# Side-chain replacements in a minibinder against an ArpU family regulator

The target is an ArpU family transcriptional regulator from Floricoccus, possibly a single domain of it.

Target sequence: MIKLNEKEIAKSAKKLLKTYHDKKRRYIQMKPSPINSKLVTSAPRVKGKTNNELWESWIDYGVEIEEIERAVESIKIFEPIFYDMLKLRYIETKDDKGRCFYENEIGYSSSHYDRQMRKALIMFAESYHKGQIIKETMN

Starting binder sequence: SKIAEKIIKEYKGLREEFIQIIDKIDTSYDEDEVEELVAELHDIRRKIRPIKERIKFEEIEKIQEEE

Structure prediction before any mutation:
């Protein structure tokens, strides 16, 4: 049962981890300005969004990147190599450097890297939101 | 059920508090106060997210839609 779903779980975890840098960029760039009066700017910030929606959206980015970081960090004491692989590829590196870069930095062959990364992605999925990705994939 | 009602009440209270803090931010002239209020927004959102997930996986969402 669970072995049949491992590819899908890893794919979902990878999809989420790939959003980390975009969410972090948006959190840094899209902090709403306090509006002591509604005259602070003469141009709309984002068409179609209320002030509450702007604050909610921005806060969500901050909490989401924090939750990703915590799930990756939680792996370190159990599987330090998985932590190193996930942190290097998804957290520390802003642009995708290509597969060879990551393989060489960790010291794995391509086939070994792929097998270990799948295991690392599944462990991330187990840590993230108490296994939320796994529950959603099994439905 | 009483558990579902309690969870919904807690969620609505946190949502109301979140909106009230945004109102305080928008009327503040003190940058230090705004940063403290922004930190409170993050704290409230951290509390809301696990409650919202419980609501999603329990039949509580169906009850809310009927209101």
């Amino acid at each position: 049962m669970i072995k049949l779903n491992e590819k899908e779980i890893a794919k979902s975890a990878k999809k989420l981890l790939k959003t980390y840098h975009d969410k972090k960029r948006r959190y840094i760039q899209m902090k709403p300005s306090p509006i002591n009066s509604k005259l602070v700017t003469s141009a709309p910030r984002v068409k179609g969004k209320t002030n509450n929606e702007l604050w909610e959206s921005w806060i969500d980015y901050g909490v989401e990147i924090e939750e990703i970081e915590r799930a990756v960090e939680s792996i370190k004491i159990f599987e330090p190599i998985f932590y190193d692989m996930l942190k290097l590829r998804y957290i520390e590196t802003k642009d995708d450097k290509g597969r060879c870069f990551y393989e060489n930095e960790i010291g794995y062959s391509s086939s070994h890297y792929d097998r270990q990364m799948r295991k690392a992605l599944i462990m991330f999925a187990e840590s993230y939101h108490k296994g939320q990705i796994i529950k959603e994939t099994m439905n | 059920s009483k558990i579902a009602e309690k969870i919904i009440k807690e969620y609505k209270g946190l949502r109301e508090e979140f909106i009230q803090i945004i109102d305080k931010i928008d009327t503040s002239y003190d940058e230090d106060e705004v940063e403290e209020l922004v930190a409170e927004l993050h704290d409230i959102r951290r509390k809301i997210r696990p409650i919202k997930e419980r609501i999603k996986f329990e039949e509580i969402e169906k009850i809310q839609e009927e209101e």

Nothing here comes from measurement: every structure and every effect on binding is a computed prediction.

## F18M and K56I

The binder's F18, in helix 1, rests against the target's E56 and I59, while its K56, in helix 2, only grazes target E136. Are F18M and K56I together predicted to be deleterious to binding?

Yes, severely so. The candidate cannot be placed reliably on the target, so its contacts are unknown. Losing an aromatic ring at the interface is a plausible cause, but the two replacements cannot be judged separately. The starting design remains the running best.

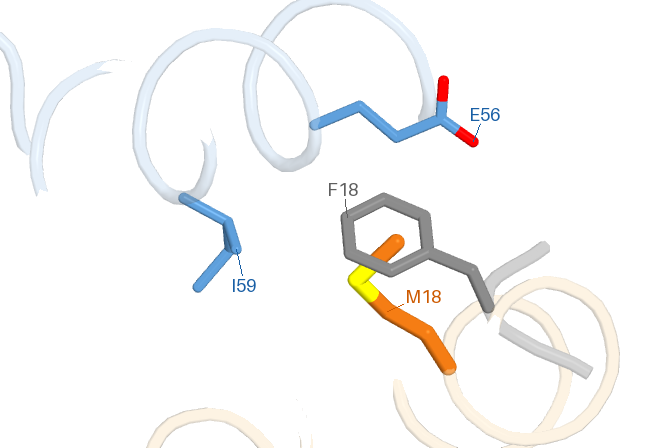
F18M beside target E56 and I59, with the old side chain in gray, the new one in orange and the target's residues in blue. Throughout, dashed lines are the polar contacts of just the one model drawn; the description keeps to bonds found in a majority of the models.

## R15H and I19Q

In helix 1, binder R15 forms a salt bridge with target E56, and binder I19 brushes target N52. Going by the predictions, is a candidate with R15H and I19Q something I'd regret ordering?

Not really; predicted binding is about the same, and the pair is not kept. H15 makes only faint contact with target E56, as Q19 does with target N52, while binder E53 gains contact with target Q132. The salt bridge from position 15 seems dispensable, at least in this combination.

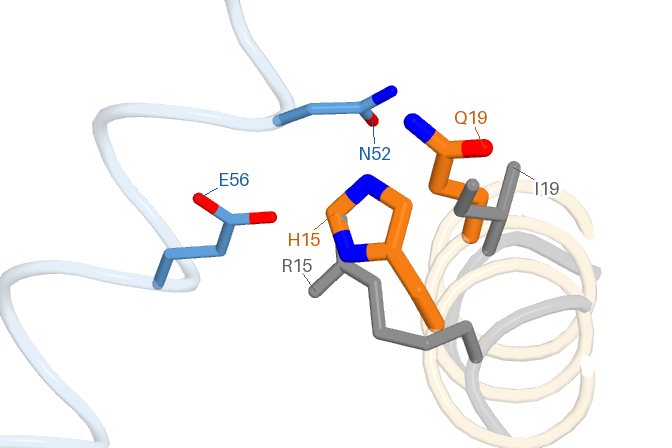
R15H and I19Q with target N52 and E56.

## I22L and R46V

Binder I22 lies against target N52 and W55. Binder R46, in helix 2, touches target V63 and pairs with E66, although it also sits near the target's like-charged R70. If I22L and R46V were adopted, would modelled binding make them worth keeping?

No, predicted binding declines, and no dependable bound arrangement emerges. Leucine branches differently from isoleucine and may fit less well, while valine cannot form a salt bridge. Either could be responsible.

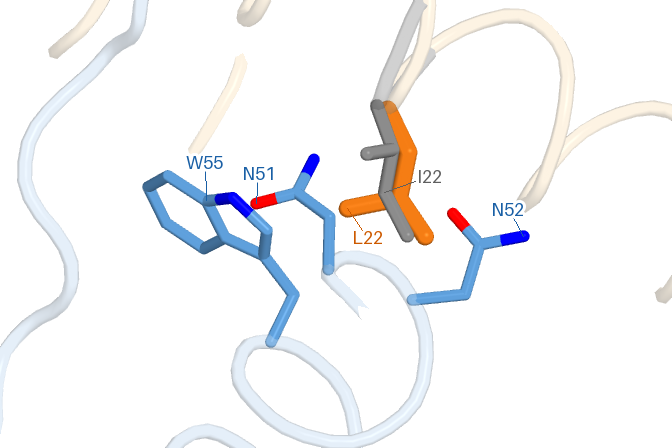
I22L with target N51, N52 and W55, the candidate laid onto the earlier design's pose.

## F18L and I25V

Along helix 1, binder F18 covers target E56 and I59, and binder I25 meets target P34 and W55. Is any binding penalty expected from F18L with I25V?

Yes, a penalty is predicted, and the candidate's position on the target becomes uncertain. Both replacements shrink hydrophobic side chains, which may leave the interface underfilled, though this pair alone cannot show which matters.

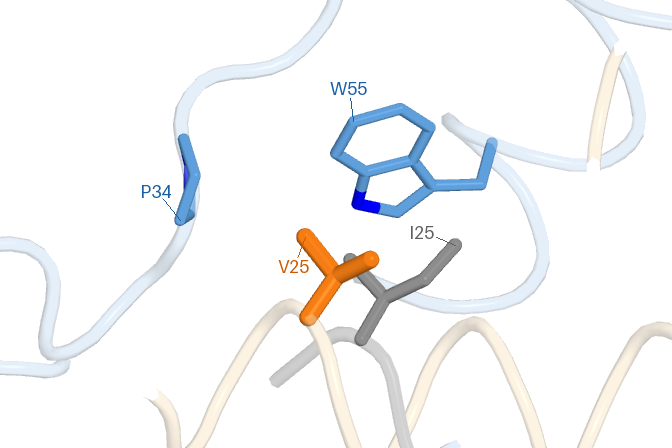
I25V with target P34 and W55.

## H42F and E53R

In helix 2, binder H42 hydrogen-bonds to target Y27 and nestles among Y27, W58 and I59. Farther along, binder E53 leans on target H129. Should I prioritize H42F with E53R when choosing which binders to make?

Yes; predicted binding rises, and this candidate becomes the running best. F42 gives up the hydrogen bond but keeps the same neighbors and extends to target G62 and V63. R53 touches target H129 and Q132, and binder R49 gains a salt bridge with target D60.

Phenylalanine plausibly suits this largely nonpolar patch, and arginine the acidic surface nearby. Since they arrive together, neither can claim the gain alone.

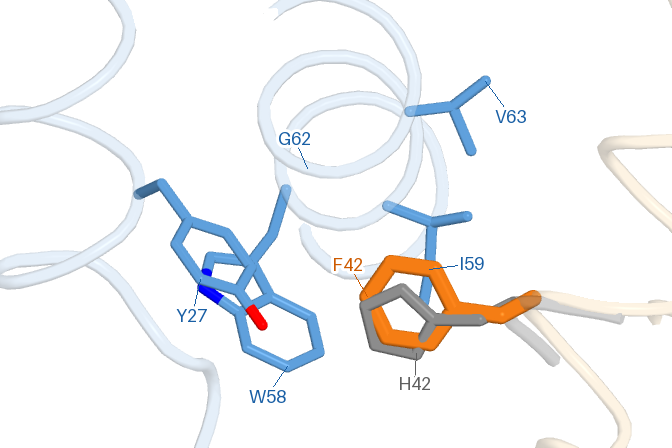
H42F with target Y27, W58, I59, G62 and V63.

## F18Y

The ring of binder F18 still sits against target E56 and I59. If F18Y were made, adding a hydroxyl to that ring, would predicted binding suffer?

Yes, it would suffer greatly. Y18 keeps target E56 but loses I59, and binder L41 comes away from target W55. The hydroxyl may be hard to accommodate, drawing the ring off the nonpolar I59. An aromatic side chain is evidently not enough in itself.

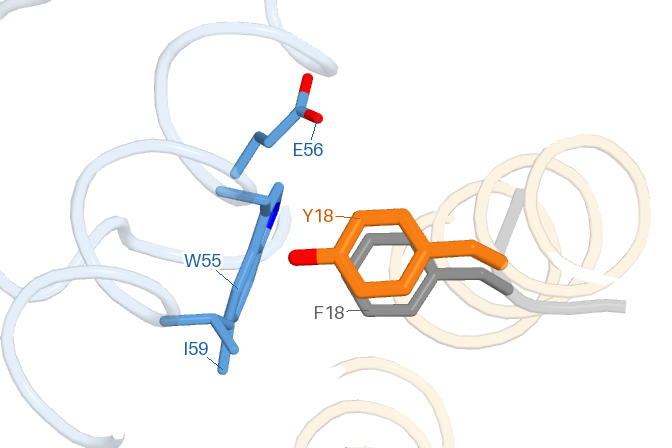
F18Y with target W55, E56 and I59.

## L41F and R46Q

Binder L41, in helix 2, fits against target W55 and I59, while binder R46 pairs with target E66 close to the target's R70. Do the predictions find L41F with R46Q deleterious?

Yes, highly deleterious, and they offer no trustworthy pose. Phenylalanine may be too bulky for the leucine's space. Glutamine would relieve any repulsion from target R70 but also forfeit the salt bridge, so the blame could lie at either position.

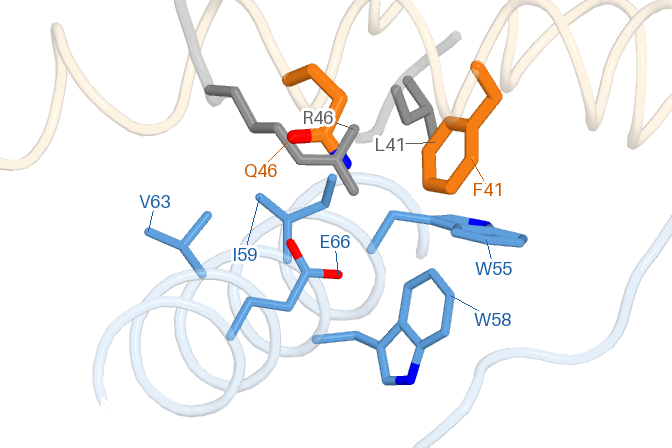
L41F and R46Q with target W55, W58, I59, V63 and E66.

## D30E

Binder D30 lies in the loop between the helices and has no lasting contact with the target. Would I regret ordering D30E, as far as modelled binding goes?

Not really; it is essentially unchanged. E30 likewise finds no steady partner, so extending the same charge by one carbon probably alters little. The running best keeps D30.

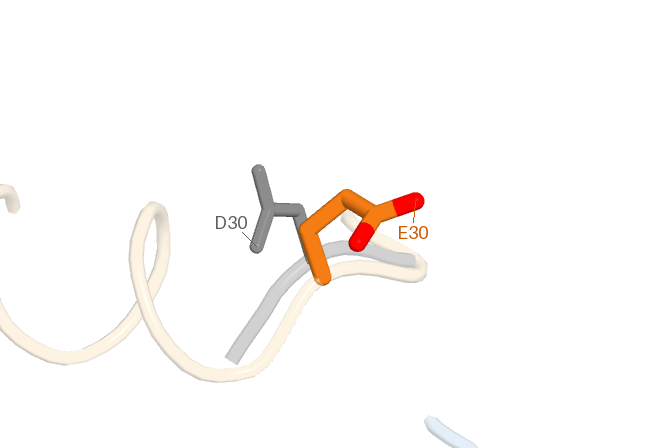
D30E, with no target residue near enough to be drawn.

## F18L

This candidate replaces only binder F18, the neighbor of target E56 and I59. If F18L were adopted by itself, would it be worth keeping?

No, computed binding declines steeply. L18 touches target E56 but no longer I59, and binder R45 loses both its packing and its salt bridge with target E56. Leucine and tyrosine differ chemically yet share the loss of I59, which suggests that covering this residue is a central job of position 18.

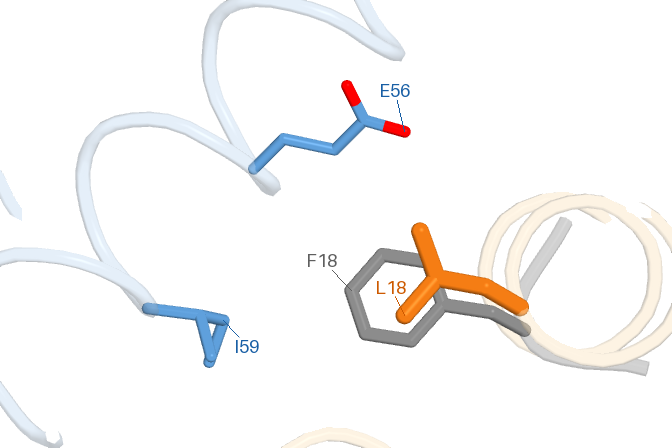
F18L with target E56 and I59.

## F18W

Here tryptophan takes the place of binder F18 over target E56 and I59. Any predicted binding penalty from F18W?

None; it is a bonus, and W18 joins F42 and R53 in the running best. The indole retains both contacts and adds a hydrogen bond to target N52. It probably succeeds by preserving the cover over I59 that leucine and tyrosine lose, while bringing its ring NH within reach of a partner.

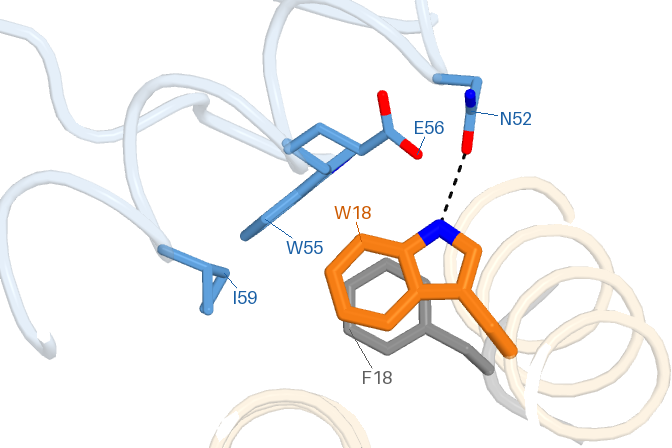
F18W with target N52, W55, E56 and I59.

## I25V and E67Q

Binder I25 now rests on target W55, and the binder's last residue, E67, has no stable contact with the target. Should I prioritize a candidate carrying I25V and E67Q?

There is no particular reason to; predicted binding stays level, and the running best stands. V25 touches target P34 and W55, while binder L41 loses its contact with W55. Position 25 appears to tolerate a slightly smaller branched side chain, so F18L is the likelier source of trouble in the earlier pairing with I25V.

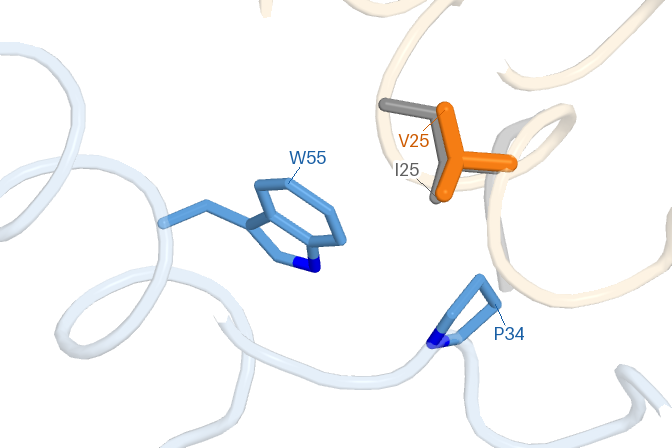
I25V beside target P34 and W55.

## V34I and R49E

In helix 2, binder V34 touches target P34. Binder R49 lies along target V63 and E64 and forms salt bridges with the target's D60, E64 and E67. If V34I and R49E were made, would modelled binding suffer?

Yes, and badly. I34 still meets target P34, but E49 loses those salt bridges and rests against target H129 instead. Binder R45 also loses its bridge to target E56. Putting a negative charge into an acidic cluster is the likely cause, although a contribution from V34I cannot be excluded.

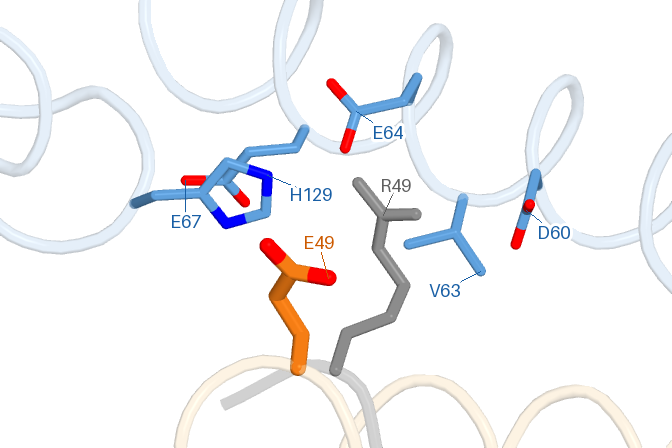
R49E with target D60, V63, E64, E67 and H129.

## R53E

Binder R53 lies against target H129 and hydrogen-bonds to it. Is R53E, a return to the starting residue, expected to be deleterious to binding?

Yes, it is predicted to weaken binding. E53 only skims target H129 and Q132, and binder R49 loses its bridge to target D60 and its packing against target E64. This single replacement shows that arginine is favored over glutamate here, perhaps both for its own contacts and for helping to seat R49. It leaves open how much F42 contributes.

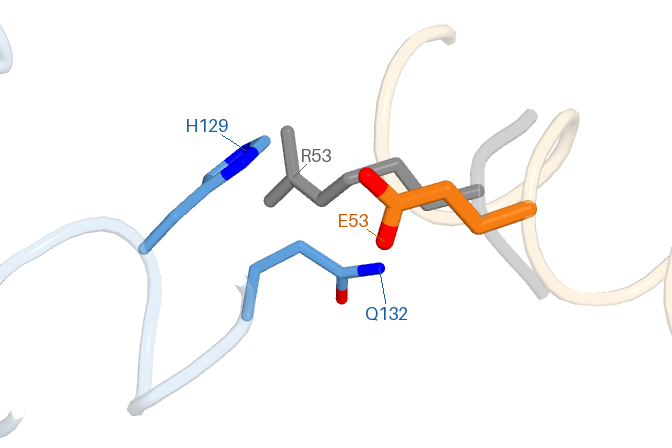
R53E with target H129 and Q132.

## Y29K and R53T

In the binder's loop, Y29 makes glancing contact with target K38, while in helix 2 its R53 holds target H129. Is Y29K with R53T an order I'd regret?

Probably; predicted binding gets worse. K29 has no steady partner, and T53 touches target Q132 in place of H129. Binder R49 picks up target H129 but stops packing against E64. The result fits a preference for a long, positive side chain at 53, though Y29K may share the responsibility.

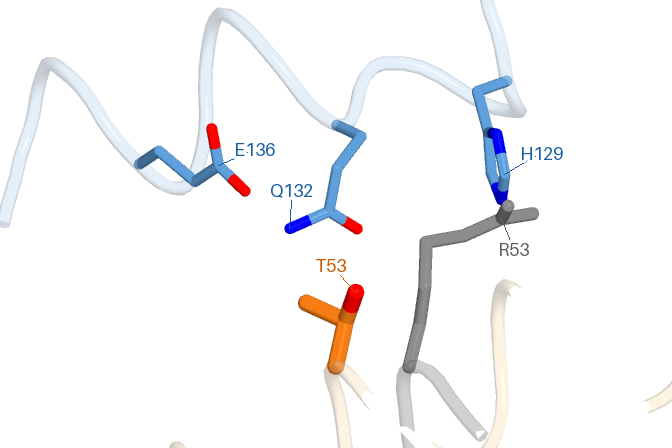
R53T with target H129, Q132 and E136.

## D23T

Binder D23 sits in helix 1 without any persistent contact with the target. If D23T were adopted, would it be worth keeping for binding purposes?

Not especially; computed binding barely changes, and it is not carried forward. T23 does not engage the target either. Removing a negative charge seems to bring little when the side chain is off the interface.

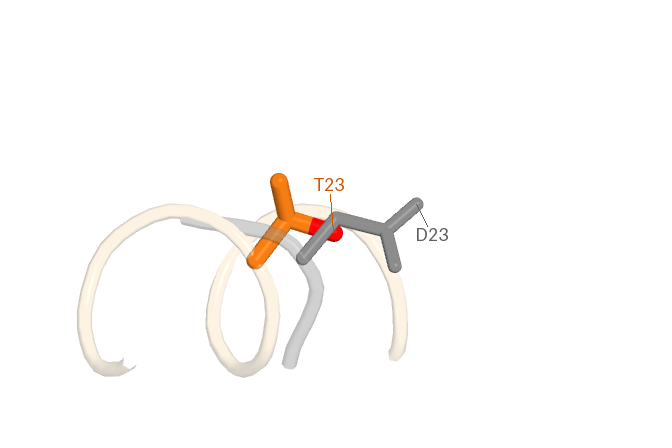
D23T, with no target residue close enough to show.

## L41K and E67D

Binder L41 is tucked against target W55 and I59, whereas the binder's terminal E67 has no regular partner on the target. Is there any modelled binding penalty from L41K with E67D?

Yes, a large one, and the candidate has no convincing placement on the target. L41K is the stronger suspect, because burying a charge against nonpolar side chains is costly, while E67D is a mild change at the chain's end. That remains an inference, as neither is tested alone.

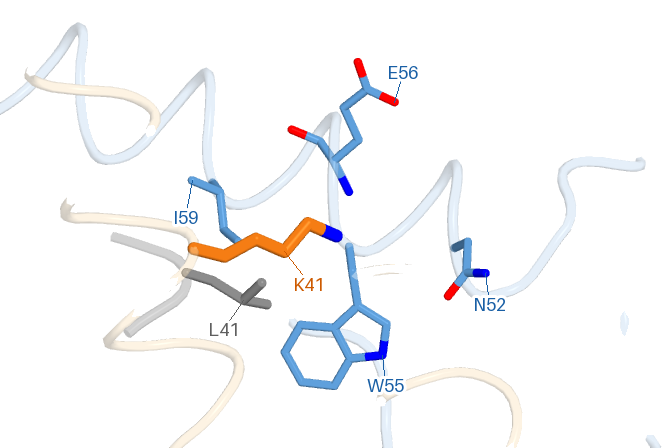
L41K with target N52, W55, E56 and I59.

## E67Q

This candidate only neutralizes the side chain of binder E67, which has no sustained contact with the target. Should E67Q move up my list of binders to make?

There is no reason it should; expected binding is about the same, and the running best keeps E67. Q67 also forms no lasting contact, so the side-chain charge at this end of the binder appears unimportant.

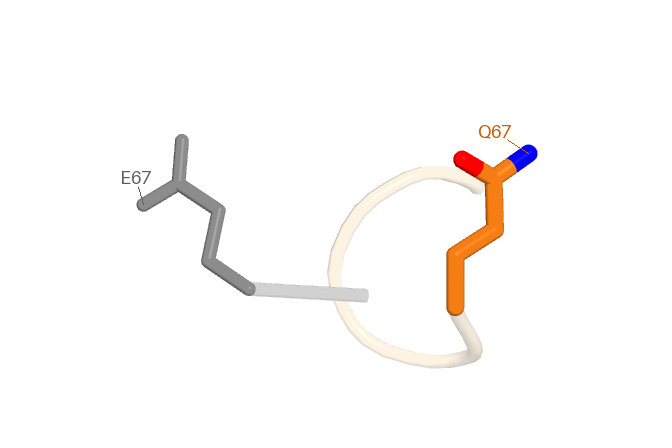
E67Q, with the old binder laid onto the new pose and no target residue near enough to be drawn.

## I25V and R45K

Binder I25 contacts target W55. In helix 2, binder R45 stretches across target E56, I59 and V63 and forms salt bridges with the target's E56 and D60. If I25V and R45K were made, would predicted binding suffer?

No, it would actually improve, and both replacements enter the running best. V25 stays on target W55, although binder L41 loses that contact. K45 keeps the arginine's contacts and salt bridges and also packs against target D60.

Because I25V is neutral alongside E67Q, which is itself neutral, the gain probably comes from R45K, though the two could act together. Lysine's smaller charged tip may fit more closely between the acidic residues.

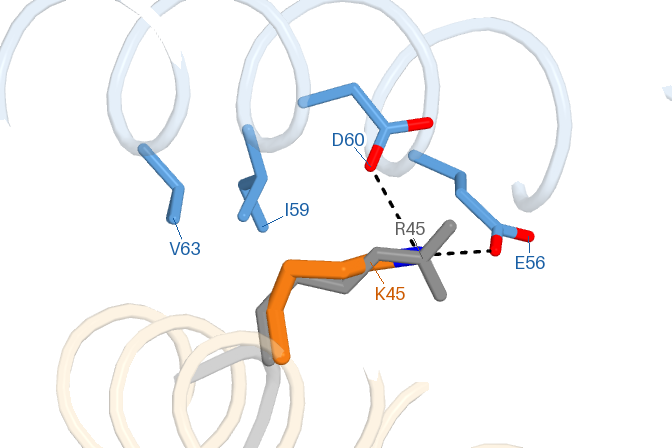
R45K with target E56, I59, D60 and V63.

## D26N and D30E

Near the end of helix 1, binder D26 touches target N51 and hydrogen-bonds to it, while D30 in the binder's loop has no steady partner. Are D26N and D30E deleterious to modelled binding?

No, they are neutral, and neither is kept. N26 hydrogen-bonds to target N51 and N52, but binder W18 loses its own bond to N52, and E30 stays unengaged. The new hydrogen bond may simply substitute for the old one.

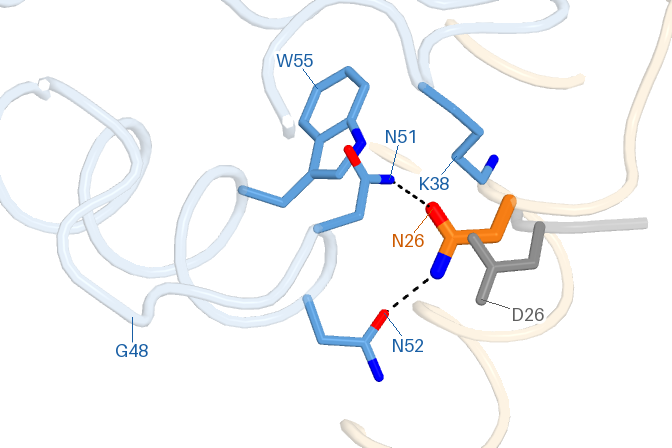
D26N with target K38, G48, N51, N52 and W55.

## The overall best design

The best design carries F18W, I25V, H42F, R45K and E53R. It is predicted to bind far better than the starting binder, and its interface is modelled with confidence.

Final binder sequence: SKIAEKIIKEYKGLREEWIQIIDKVDTSYDEDEVEELVAELFDIKRKIRPIKRRIKFEEIEKIQEEE

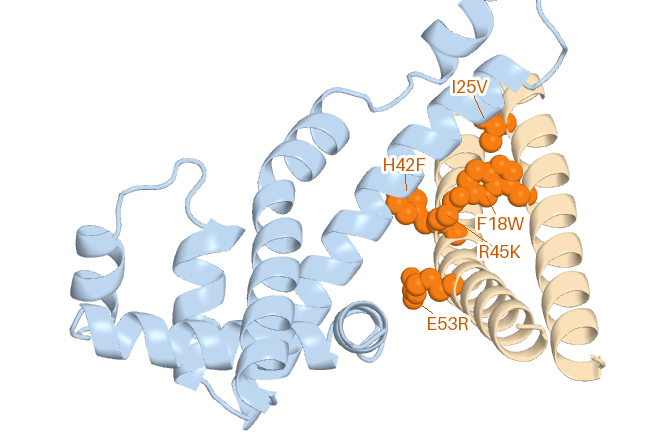
The whole final complex, with the target in pale blue, the binder in pale orange and the side chains that differ from the start as orange spheres.

## What does this target want from a binder?

The predictions favor well-fitted hydrophobic cover over the target's W55, W58 and I59, supplied by binder W18, I22, V25, V38, L41 and F42. Position 18 is particularly selective: tryptophan does best, reaching target I59 and hydrogen-bonding to N52, and phenylalanine comes next. Position 25 accepts valine or isoleucine. Phenylalanine at 42 spans the patch from target Y27 to V63, though its benefit is seen only together with R53.

They also favor positive side chains along helix 2, facing the target's acidic E56, D60, E64, E66 and E67. Binder K45, R46, R49 and R53 all form salt bridges there, and R53 also hydrogen-bonds to target H129. Lysine appears preferable to arginine at 45.

The clearest things to avoid, by these predictions, are leucine or tyrosine at binder position 18 and glutamate at 53. Paired replacements also cast doubt on methionine at 18, a bulky or charged residue at 41, an acid at 49, and loss of the positive charge at 46 or 53. Modest changes at binder positions 23, 30 and 67, which lack steady target contacts, are expected to make little difference.